Scientist: A phenylalanine, the only one in this DUF5133 domain-containing protein from Streptomyces, lies on the helical surface that our nanobody faces.

The target sequence is MLRPHPTFLYNLLETHAELRDLQAREDSADVRRRLEDVSYTLCVSTGTRTPEAALAAAKALLAGVASQDDSLLAA

The starting nanobody is EVQLVESGGGVVQPGGSLRLSCAASGFTIGDYYMYWYRQAAGIERELIASIDIIDRTTYVKSVKGRFTISRDNSENTMYLQMNSLRAEDTGLYYCAKREIDYDADPYDLSGAKIYWGQGTLVTVSS

Structure prediction before any mutation:
């Protein structure tokens, strides 16, 4: 039920990275709010309390998935 | 500003080797799914290799065993080592990443745009 699908985690991690890097380039209230929302979703999805723990847990979950054809639908 | 700058292309003979570089700025390359595409004249761009956020790599059959994608996060740079080059490898090589539309749906990347570099030309001919 709360076990996130690998595609969901990949998408969420990349969205988090995009927003973090956007914040570094042009910080705004809207960017901060969206980054907070994605960070919260990461925490909920991984059962962690902080964004840092969520990122680490998400990557660990992905590393446990068998490495086959896992192209996240490039292009 | 986000930039991808490819380099390392050139003219080589069949059987030769080249290493392409993709220097990234404006984002942290190690946190993204990254891609290499190529485009031969008269053909649409084709995906040839990818590396995910935990450094797993995927290759199309035509290059597997000959090409190796890697990256150096301390240099914010991705590489494509191309060995045993053939005439059909001739083309313009692009590195790419997806640009997420966080206004749409942060959980659905099907509508993501592709951010491209300028490309670097590889010519394999005798």
């Amino acid at each position: 039920m709360l076990r996130p699908h690998p595609t969901f985690l990949y998408n969420l991690l990349e969205t988090h990275a995009e927003l973090r890097d956007l914040q570094a380039r042009e910080d705004s209230a809207d960017v901060r709010r969206r980054l907070e929302d994605v960070s919260y979703t990461l925490c909920v999805s991984t059962g962690t309390r902080t964004p840092e723990a969520a990122l680490a847990a998400a990557k660990a979950l992905l590393a446990g998935v068998a490495s086959q054809d896992d192209s996240l639908l490039a292009a | 500003e986000v930039q991808l700058v490819e380099s390392g292309g050139g003219v080589v003979q069949p059987g030769g080797s080249l290493r392409l570089s993709c220097a990234a700025s404006g984002f942290t390359i190690g946190d993204y799914y990254m891609y290499w595409y190529r485009q031969a004249a008269g053909i649409e761009r084709e995906l040839i290799a990818s590396i995910d956020i935990i450094d797993r790599t995927t290759y199309v059959k035509s290059v597997k065993g000959r090409f190796t994608i890697s990256r150096d996060n301390s240099e914010n740079t991705m590489y494509l080592q191309m060995n045993s080059l053939r005439a059909e490898d001739t083309g313009l090589y692009y590195c790419a990443k997806r640009e997420i539309d966080y206004d749409a749906d942060p959980y659905d990347l099907s509508g993501a745009k592709i951010y491209w570099g300028q490309g670097t030309l590889v010519t394999v001919s005798s």

Colleague: All structures and outcomes here come from computation, not from measurement. Numbering is sequential along each chain and follows no antibody scheme.

Scientist: What happens when the nanobody takes isoleucine 54 to threonine and aspartate 108 to phenylalanine?

Colleague: A large predicted loss, with no reliable pose. In CDR2, Ile54 rests against target Lys59, Leu62 and Ala63, a patch that smaller, polar threonine may cover poorly. Asp108 in CDR3 only grazes target Asn11, but a bulky ring there could also contribute.

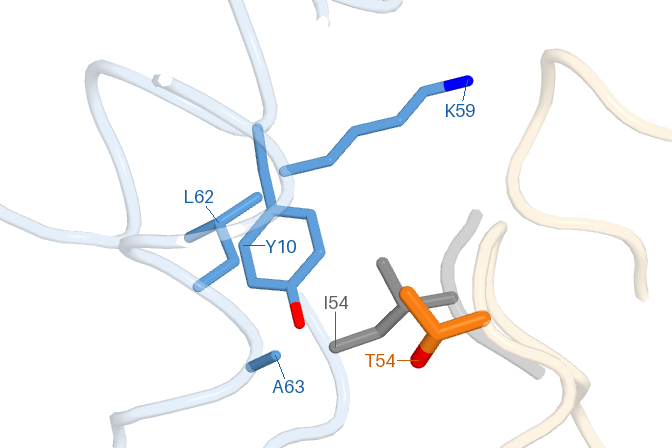
Isoleucine 54 to threonine is overlaid on the earlier pose near target Lys59, Leu62 and Ala63, with the old side chain gray, the new orange and target residues blue. Throughout, dashed lines are the polar contacts of just the one model drawn; some don't hold up in repeat predictions, and the text doesn't count them.

Scientist: And tyrosine 33 to proline with isoleucine 100 to leucine?

Colleague: The modelled interface improves, making this mutant the reference. Position 33 in CDR1 trades target Tyr10 for Glu14, while position 100 in CDR3 trades target Glu14 for Thr15 and keeps Glu18. The loops may fit better together, though neither mutation can be credited alone.

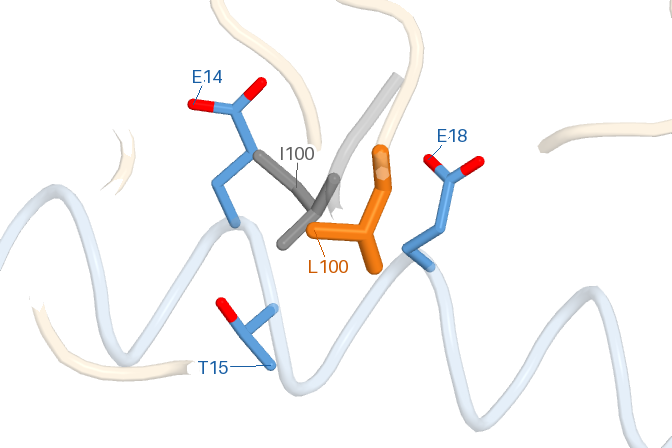
Isoleucine 100 to leucine is shown with target Glu14, Thr15 and Glu18.

Scientist: What about alanine 104 to serine and tyrosine 107 to arginine?

Colleague: That mutant is far inferior by the score and cannot be placed confidently. Within CDR3, Ala104 has no stable contact, but Tyr107 nestles against target Phe8, Leu12 and Thr41, hydrogen-bonding to the threonine. Charged arginine probably suits that largely nonpolar patch badly.

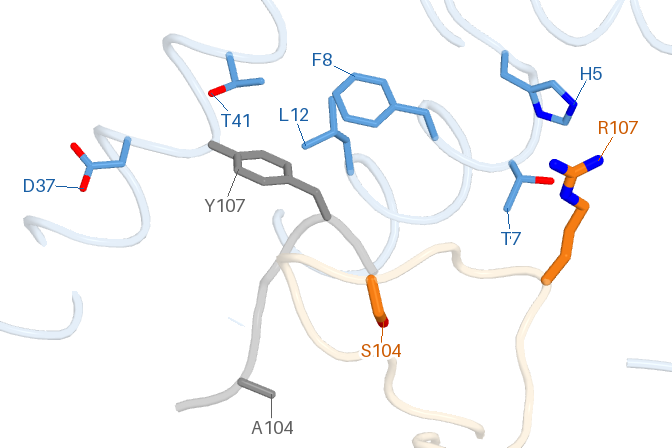
Tyrosine 107 to arginine and alanine 104 to serine are overlaid on the earlier pose near target Phe8, Leu12 and Thr41.

Scientist: Isoleucine 53 to serine, with tyrosine 102 to valine?

Colleague: The modelled interface deteriorates sharply, leaving no dependable pose. Ile53 in CDR2 covers target Tyr10 and Leu13, and Tyr102 in CDR3 covers target Leu19, Leu22 and Arg34. Shrinking both presumably leaves hydrophobic surface exposed.

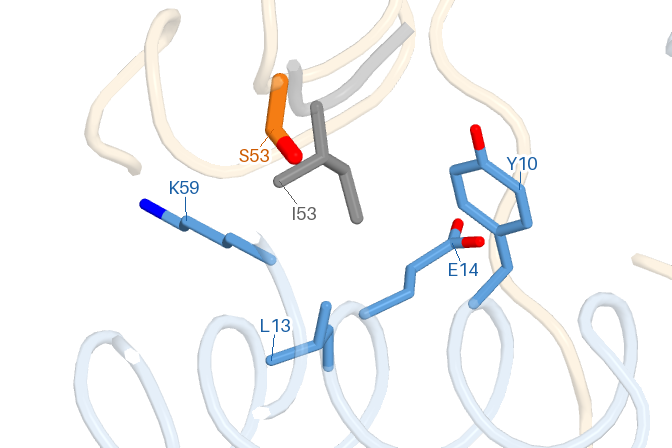
Isoleucine 53 to serine is overlaid on the earlier pose beside target Tyr10 and Leu13.

Scientist: How do glycine 26 to tyrosine and leucine 109 to alanine fare?

Colleague: They bring a large predicted loss. Tyr26 in CDR1 keeps the backbone hydrogen bond to target Arg25 and adds packing there. However, Ala109 in CDR3 gives up most of leucine's contact with target Asn11 and Glu14, which may outweigh that addition.

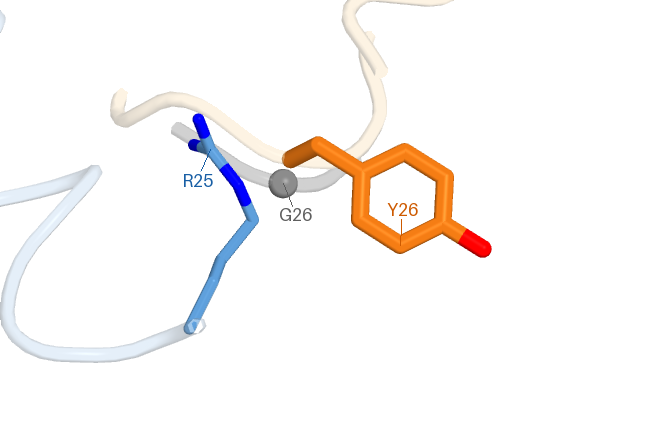
Glycine 26 to tyrosine appears beside target Arg25.

Scientist: Threonine 28 to asparagine and tyrosine 32 to histidine?

Colleague: Far inferior by the score. Both CDR1 positions loosen their hold on target Asp21: Asn28 loses threonine's hydrogen bonds to it, and His32 bonds to it without packing against it. Histidine also lacks tyrosine's bonds to the target backbone at Ala17 and Glu18, perhaps because it is shorter.

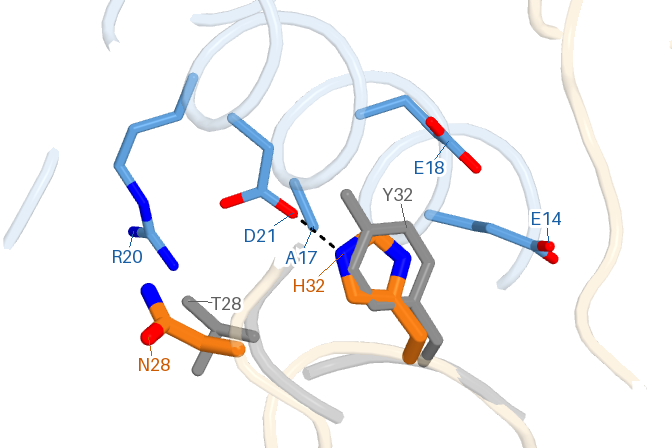
Tyrosine 32 to histidine and threonine 28 to asparagine appear with target Ala17, Glu18 and Asp21.

Scientist: What of isoleucine 54 to tyrosine with arginine 56 to tryptophan?

Colleague: The predicted loss is large, and the pose is uncertain. In the reference, Ile54 lies against the target helix around Leu62, while Arg56 bonds to the backbone of target Ala63 and touches Ala66. Two large rings may crowd this helix end.

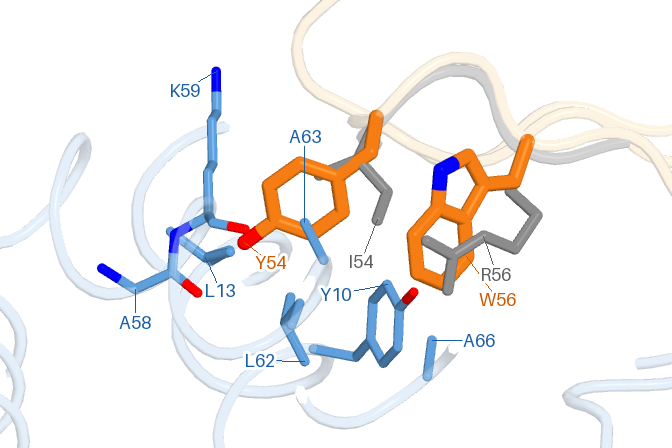
Isoleucine 54 to tyrosine and arginine 56 to tryptophan are overlaid on the earlier pose near target Leu62, Ala63 and Ala66.

Scientist: Glycine 26 to alanine, plus proline 106 to arginine?

Colleague: The modelled interface deteriorates greatly. Ala26 preserves the bond to target Arg25, but Arg106 loses proline's packing and backbone hydrogen bond with target Thr15. Its neighbour Tyr107 also slips off target Phe8 and Thr41, suggesting that rigid proline helps shape CDR3.

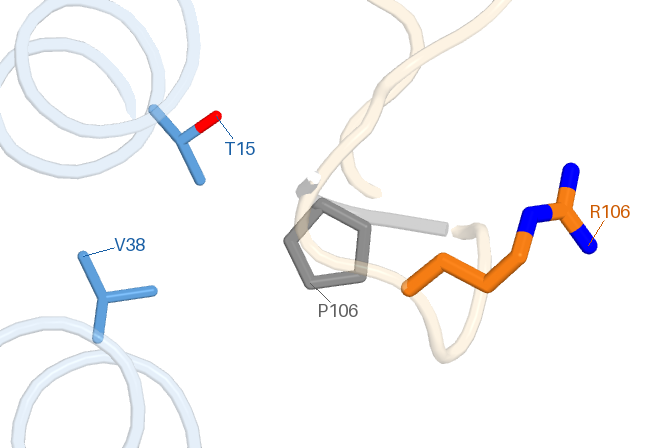
Proline 106 to arginine is shown with target Thr15 and Val38.

Scientist: And threonine 28 to serine with leucine 109 to proline?

Colleague: This mutant is inferior by the score. Ser28 retains only the backbone bond to target Asp21, and Pro109 touches target Asn11 but no longer Glu14. Either missing contact could matter.

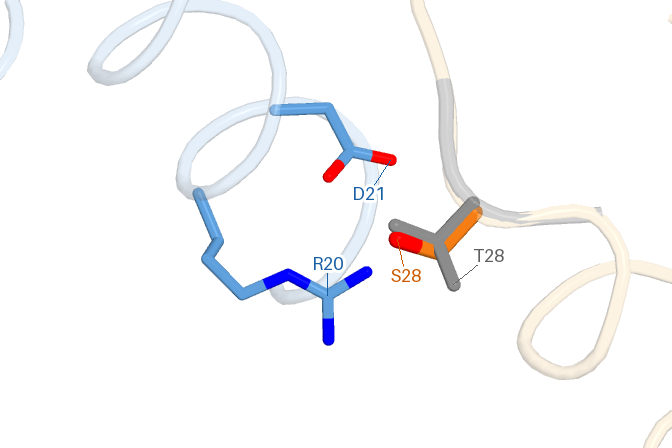
Threonine 28 to serine appears beside target Arg20 and Asp21.

Scientist: What follows from aspartate 31 to tyrosine and leucine 100 to phenylalanine?

Colleague: A predicted gain, so both enter the reference. Tyr31 in CDR1 replaces a salt bridge to target Arg20 with packing against that arginine and Ala17. Phe100 keeps target Glu18 and reaches Leu19 instead of Thr15, plausibly a better hydrophobic match. Nearby, binder Tyr102 adds a hydrogen bond to target Asp30 and contact with Val31.

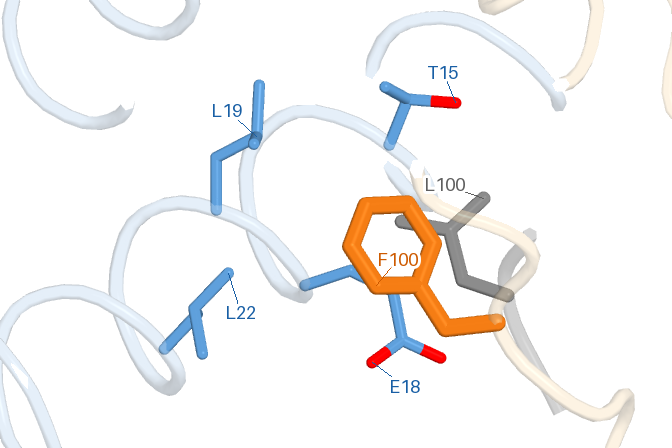
Leucine 100 to phenylalanine is shown with target Thr15, Glu18, Leu19 and Leu22.

Scientist: Threonine 58 to valine and alanine 104 to serine?

Colleague: Far inferior by the score, with no trustworthy pose. Neither Thr58 in CDR2 nor Ala104 touches the target consistently, so the contacts do not explain it.

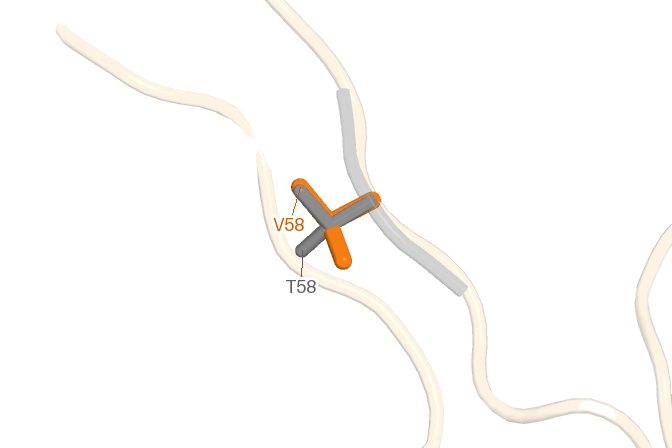
Threonine 58 to valine is overlaid on the earlier pose, with no target residue close enough to draw.

Scientist: Suppose threonine 58 to valine comes with phenylalanine 100 to leucine?

Colleague: The modelled interface deteriorates markedly. Val58 merely brushes target Leu73, while Leu100 leaves target Leu19 for Glu14 and Thr15. Binder Arg56 and Tyr102 also lose hydrogen bonds, so the disturbance seems to spread.

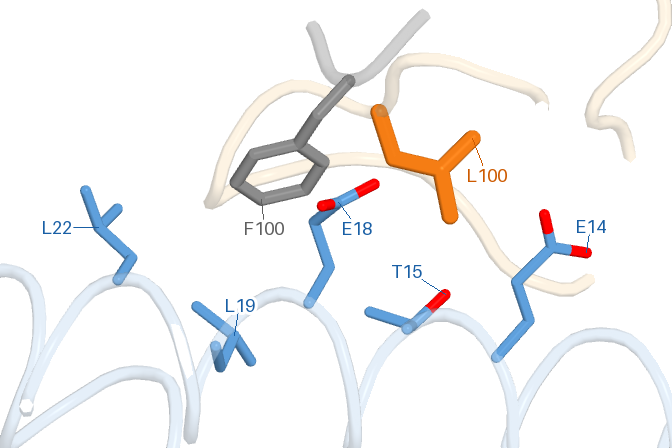
Phenylalanine 100 to leucine appears with target Glu14, Thr15, Glu18 and Leu19.

Scientist: How about alanine 104 to serine and tyrosine 107 to arginine on this reference?

Colleague: Again a large predicted loss without a settled pose. Tyr107 still occupies the patch at target Phe8 and Leu12 in this reference, so the same mismatch probably applies.

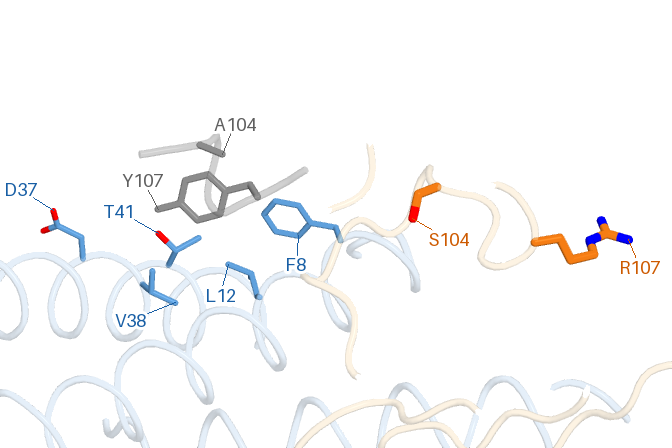
Tyrosine 107 to arginine and alanine 104 to serine are overlaid on the earlier pose beside target Phe8, Leu12 and Thr41.

Scientist: Tyrosine 32 to arginine with tyrosine 107 to isoleucine?

Colleague: The mutant is far inferior by the score, and its placement is unreliable. Both tyrosines combine packing with hydrogen bonding, Tyr32 around target Asp21 and Tyr107 around target Thr41. Flexible arginine and shorter, nonpolar isoleucine may be unable to reproduce that.

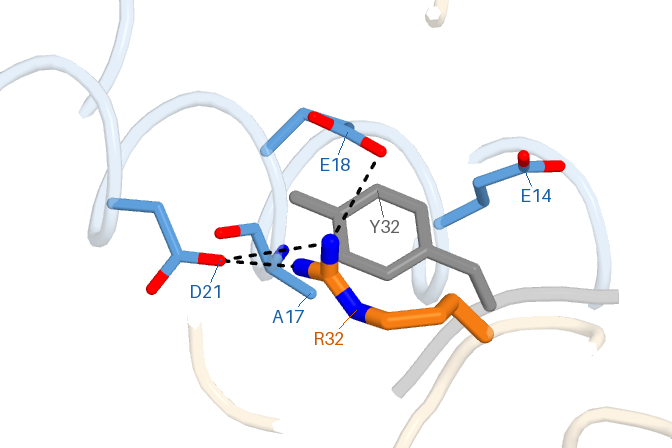
Tyrosine 32 to arginine is shown with target Ala17, Glu18 and Asp21.

Scientist: And tyrosine 32 to phenylalanine with tyrosine 107 to phenylalanine?

Colleague: A predicted loss, though a smaller one. The rings retain much of their packing, but Phe32 loses the hydrogen bonds to target Ala17, Glu18 and Asp21, and Phe107 loses the one to target Thr41. At least one hydroxyl therefore appears useful.

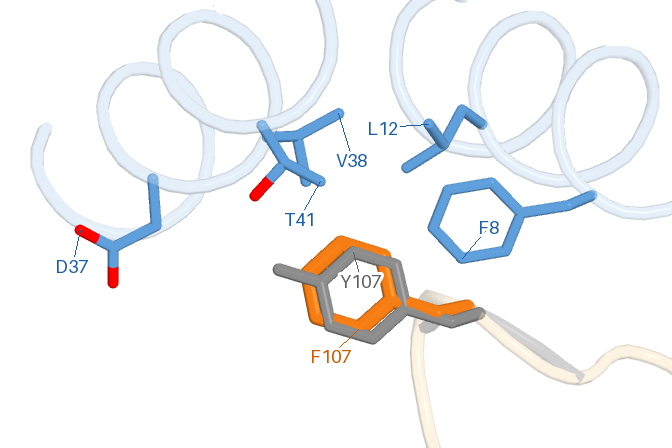
Tyrosine 107 to phenylalanine appears with target Phe8, Leu12 and Thr41.

Scientist: What about tyrosine 31 to aspartate and threonine 58 to valine?

Colleague: This mutant is superior by the score and becomes the reference. Asp31 restores the salt bridge to target Arg20, and Val58 now settles against target Asp70 and Leu73. Replacing a hydroxyl with a methyl may suit that leucine, but valine also features in two large losses, so any benefit seems to depend on context.

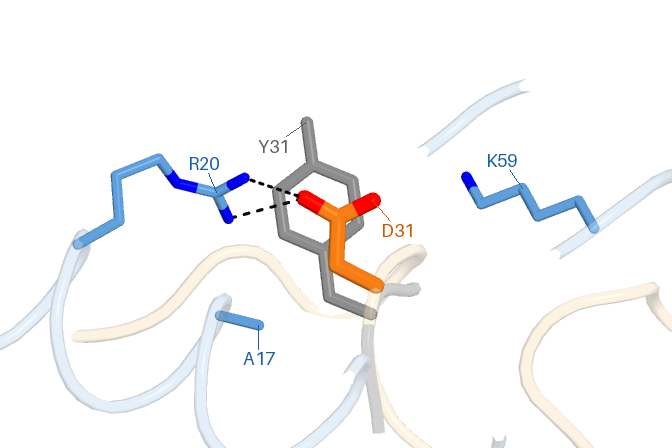
Tyrosine 31 to aspartate is shown with target Ala17, Arg20 and Lys59.

Scientist: Valine 58 to tryptophan and phenylalanine 100 to histidine?

Colleague: The modelled interface deteriorates steeply. Trp58 keeps target Leu73 but loses Asp70, and the more polar His100 shifts from target Leu19 to Glu14. Binder Tyr102 also loses hydrogen bonds to target Asp30 and Arg34, which new contacts elsewhere apparently cannot offset.

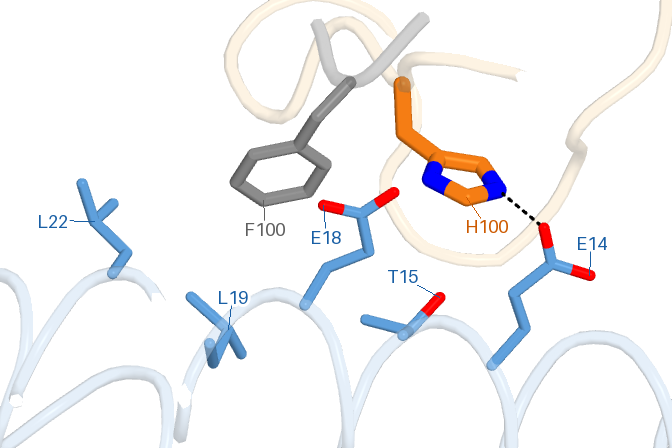
Phenylalanine 100 to histidine appears with target Glu14, Glu18 and Leu19.

Scientist: Arginine 98 to lysine with phenylalanine 100 to arginine?

Colleague: A large predicted loss, and no clear pose emerges. Arg98 in CDR3 packs and forms a salt bridge with target Glu14, which lysine may match poorly despite its charge. Arg100 would also bring a charge toward target Leu19.

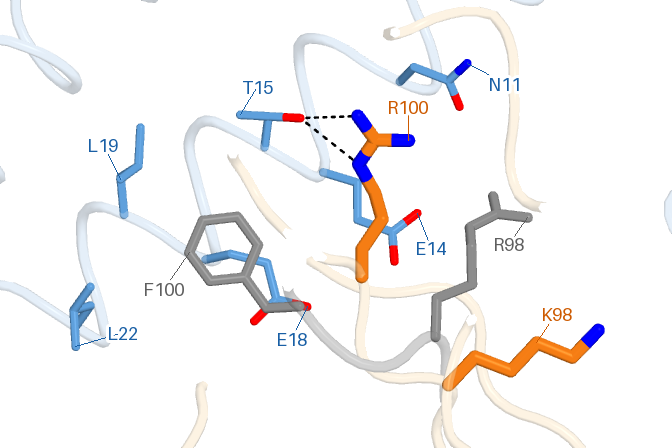
Phenylalanine 100 to arginine and arginine 98 to lysine are shown with target Glu14, Glu18 and Leu19.

Scientist: Which design comes out best overall?

Colleague: The one carrying tyrosine 33 to proline, threonine 58 to valine and isoleucine 100 to phenylalanine. It is far superior to the start by the score, with a confidently predicted interface.

Its sequence is EVQLVESGGGVVQPGGSLRLSCAASGFTIGDYPMYWYRQAAGIERELIASIDIIDRTVYVKSVKGRFTISRDNSENTMYLQMNSLRAEDTGLYYCAKREFDYDADPYDLSGAKIYWGQGTLVTVSS

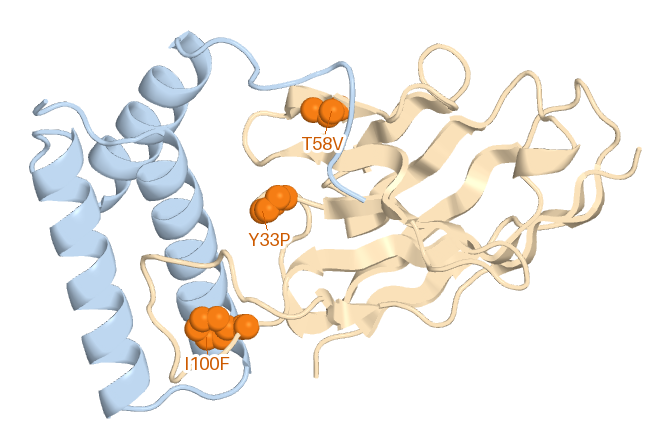
The final complex shows the target in pale blue and the binder in pale orange, with side chains that differ from the start as orange spheres.

Scientist: So what does this target want from a binder?

Colleague: The predictions favor aromatic CDR3 side chains over the target's leucines: Phe100 on target Leu19, Tyr102 on target Leu19 and Leu22, and Tyr107 on target Leu12 and Phe8. They favor tyrosine at binder positions 32 and 107 for its ring and hydroxyl, proline at 33 and 106, and aliphatic residues at 53, 54, 109 and, in some contexts, 58. Binder Thr28, Asp31 and Arg98 supply polar partners for target Asp21, Arg20 and Glu14, respectively.

They disfavor charge on the nonpolar patches, smaller side chains at the packing positions and bulky rings in CDR2. Because the mutations come in pairs, each single-position preference remains an inference.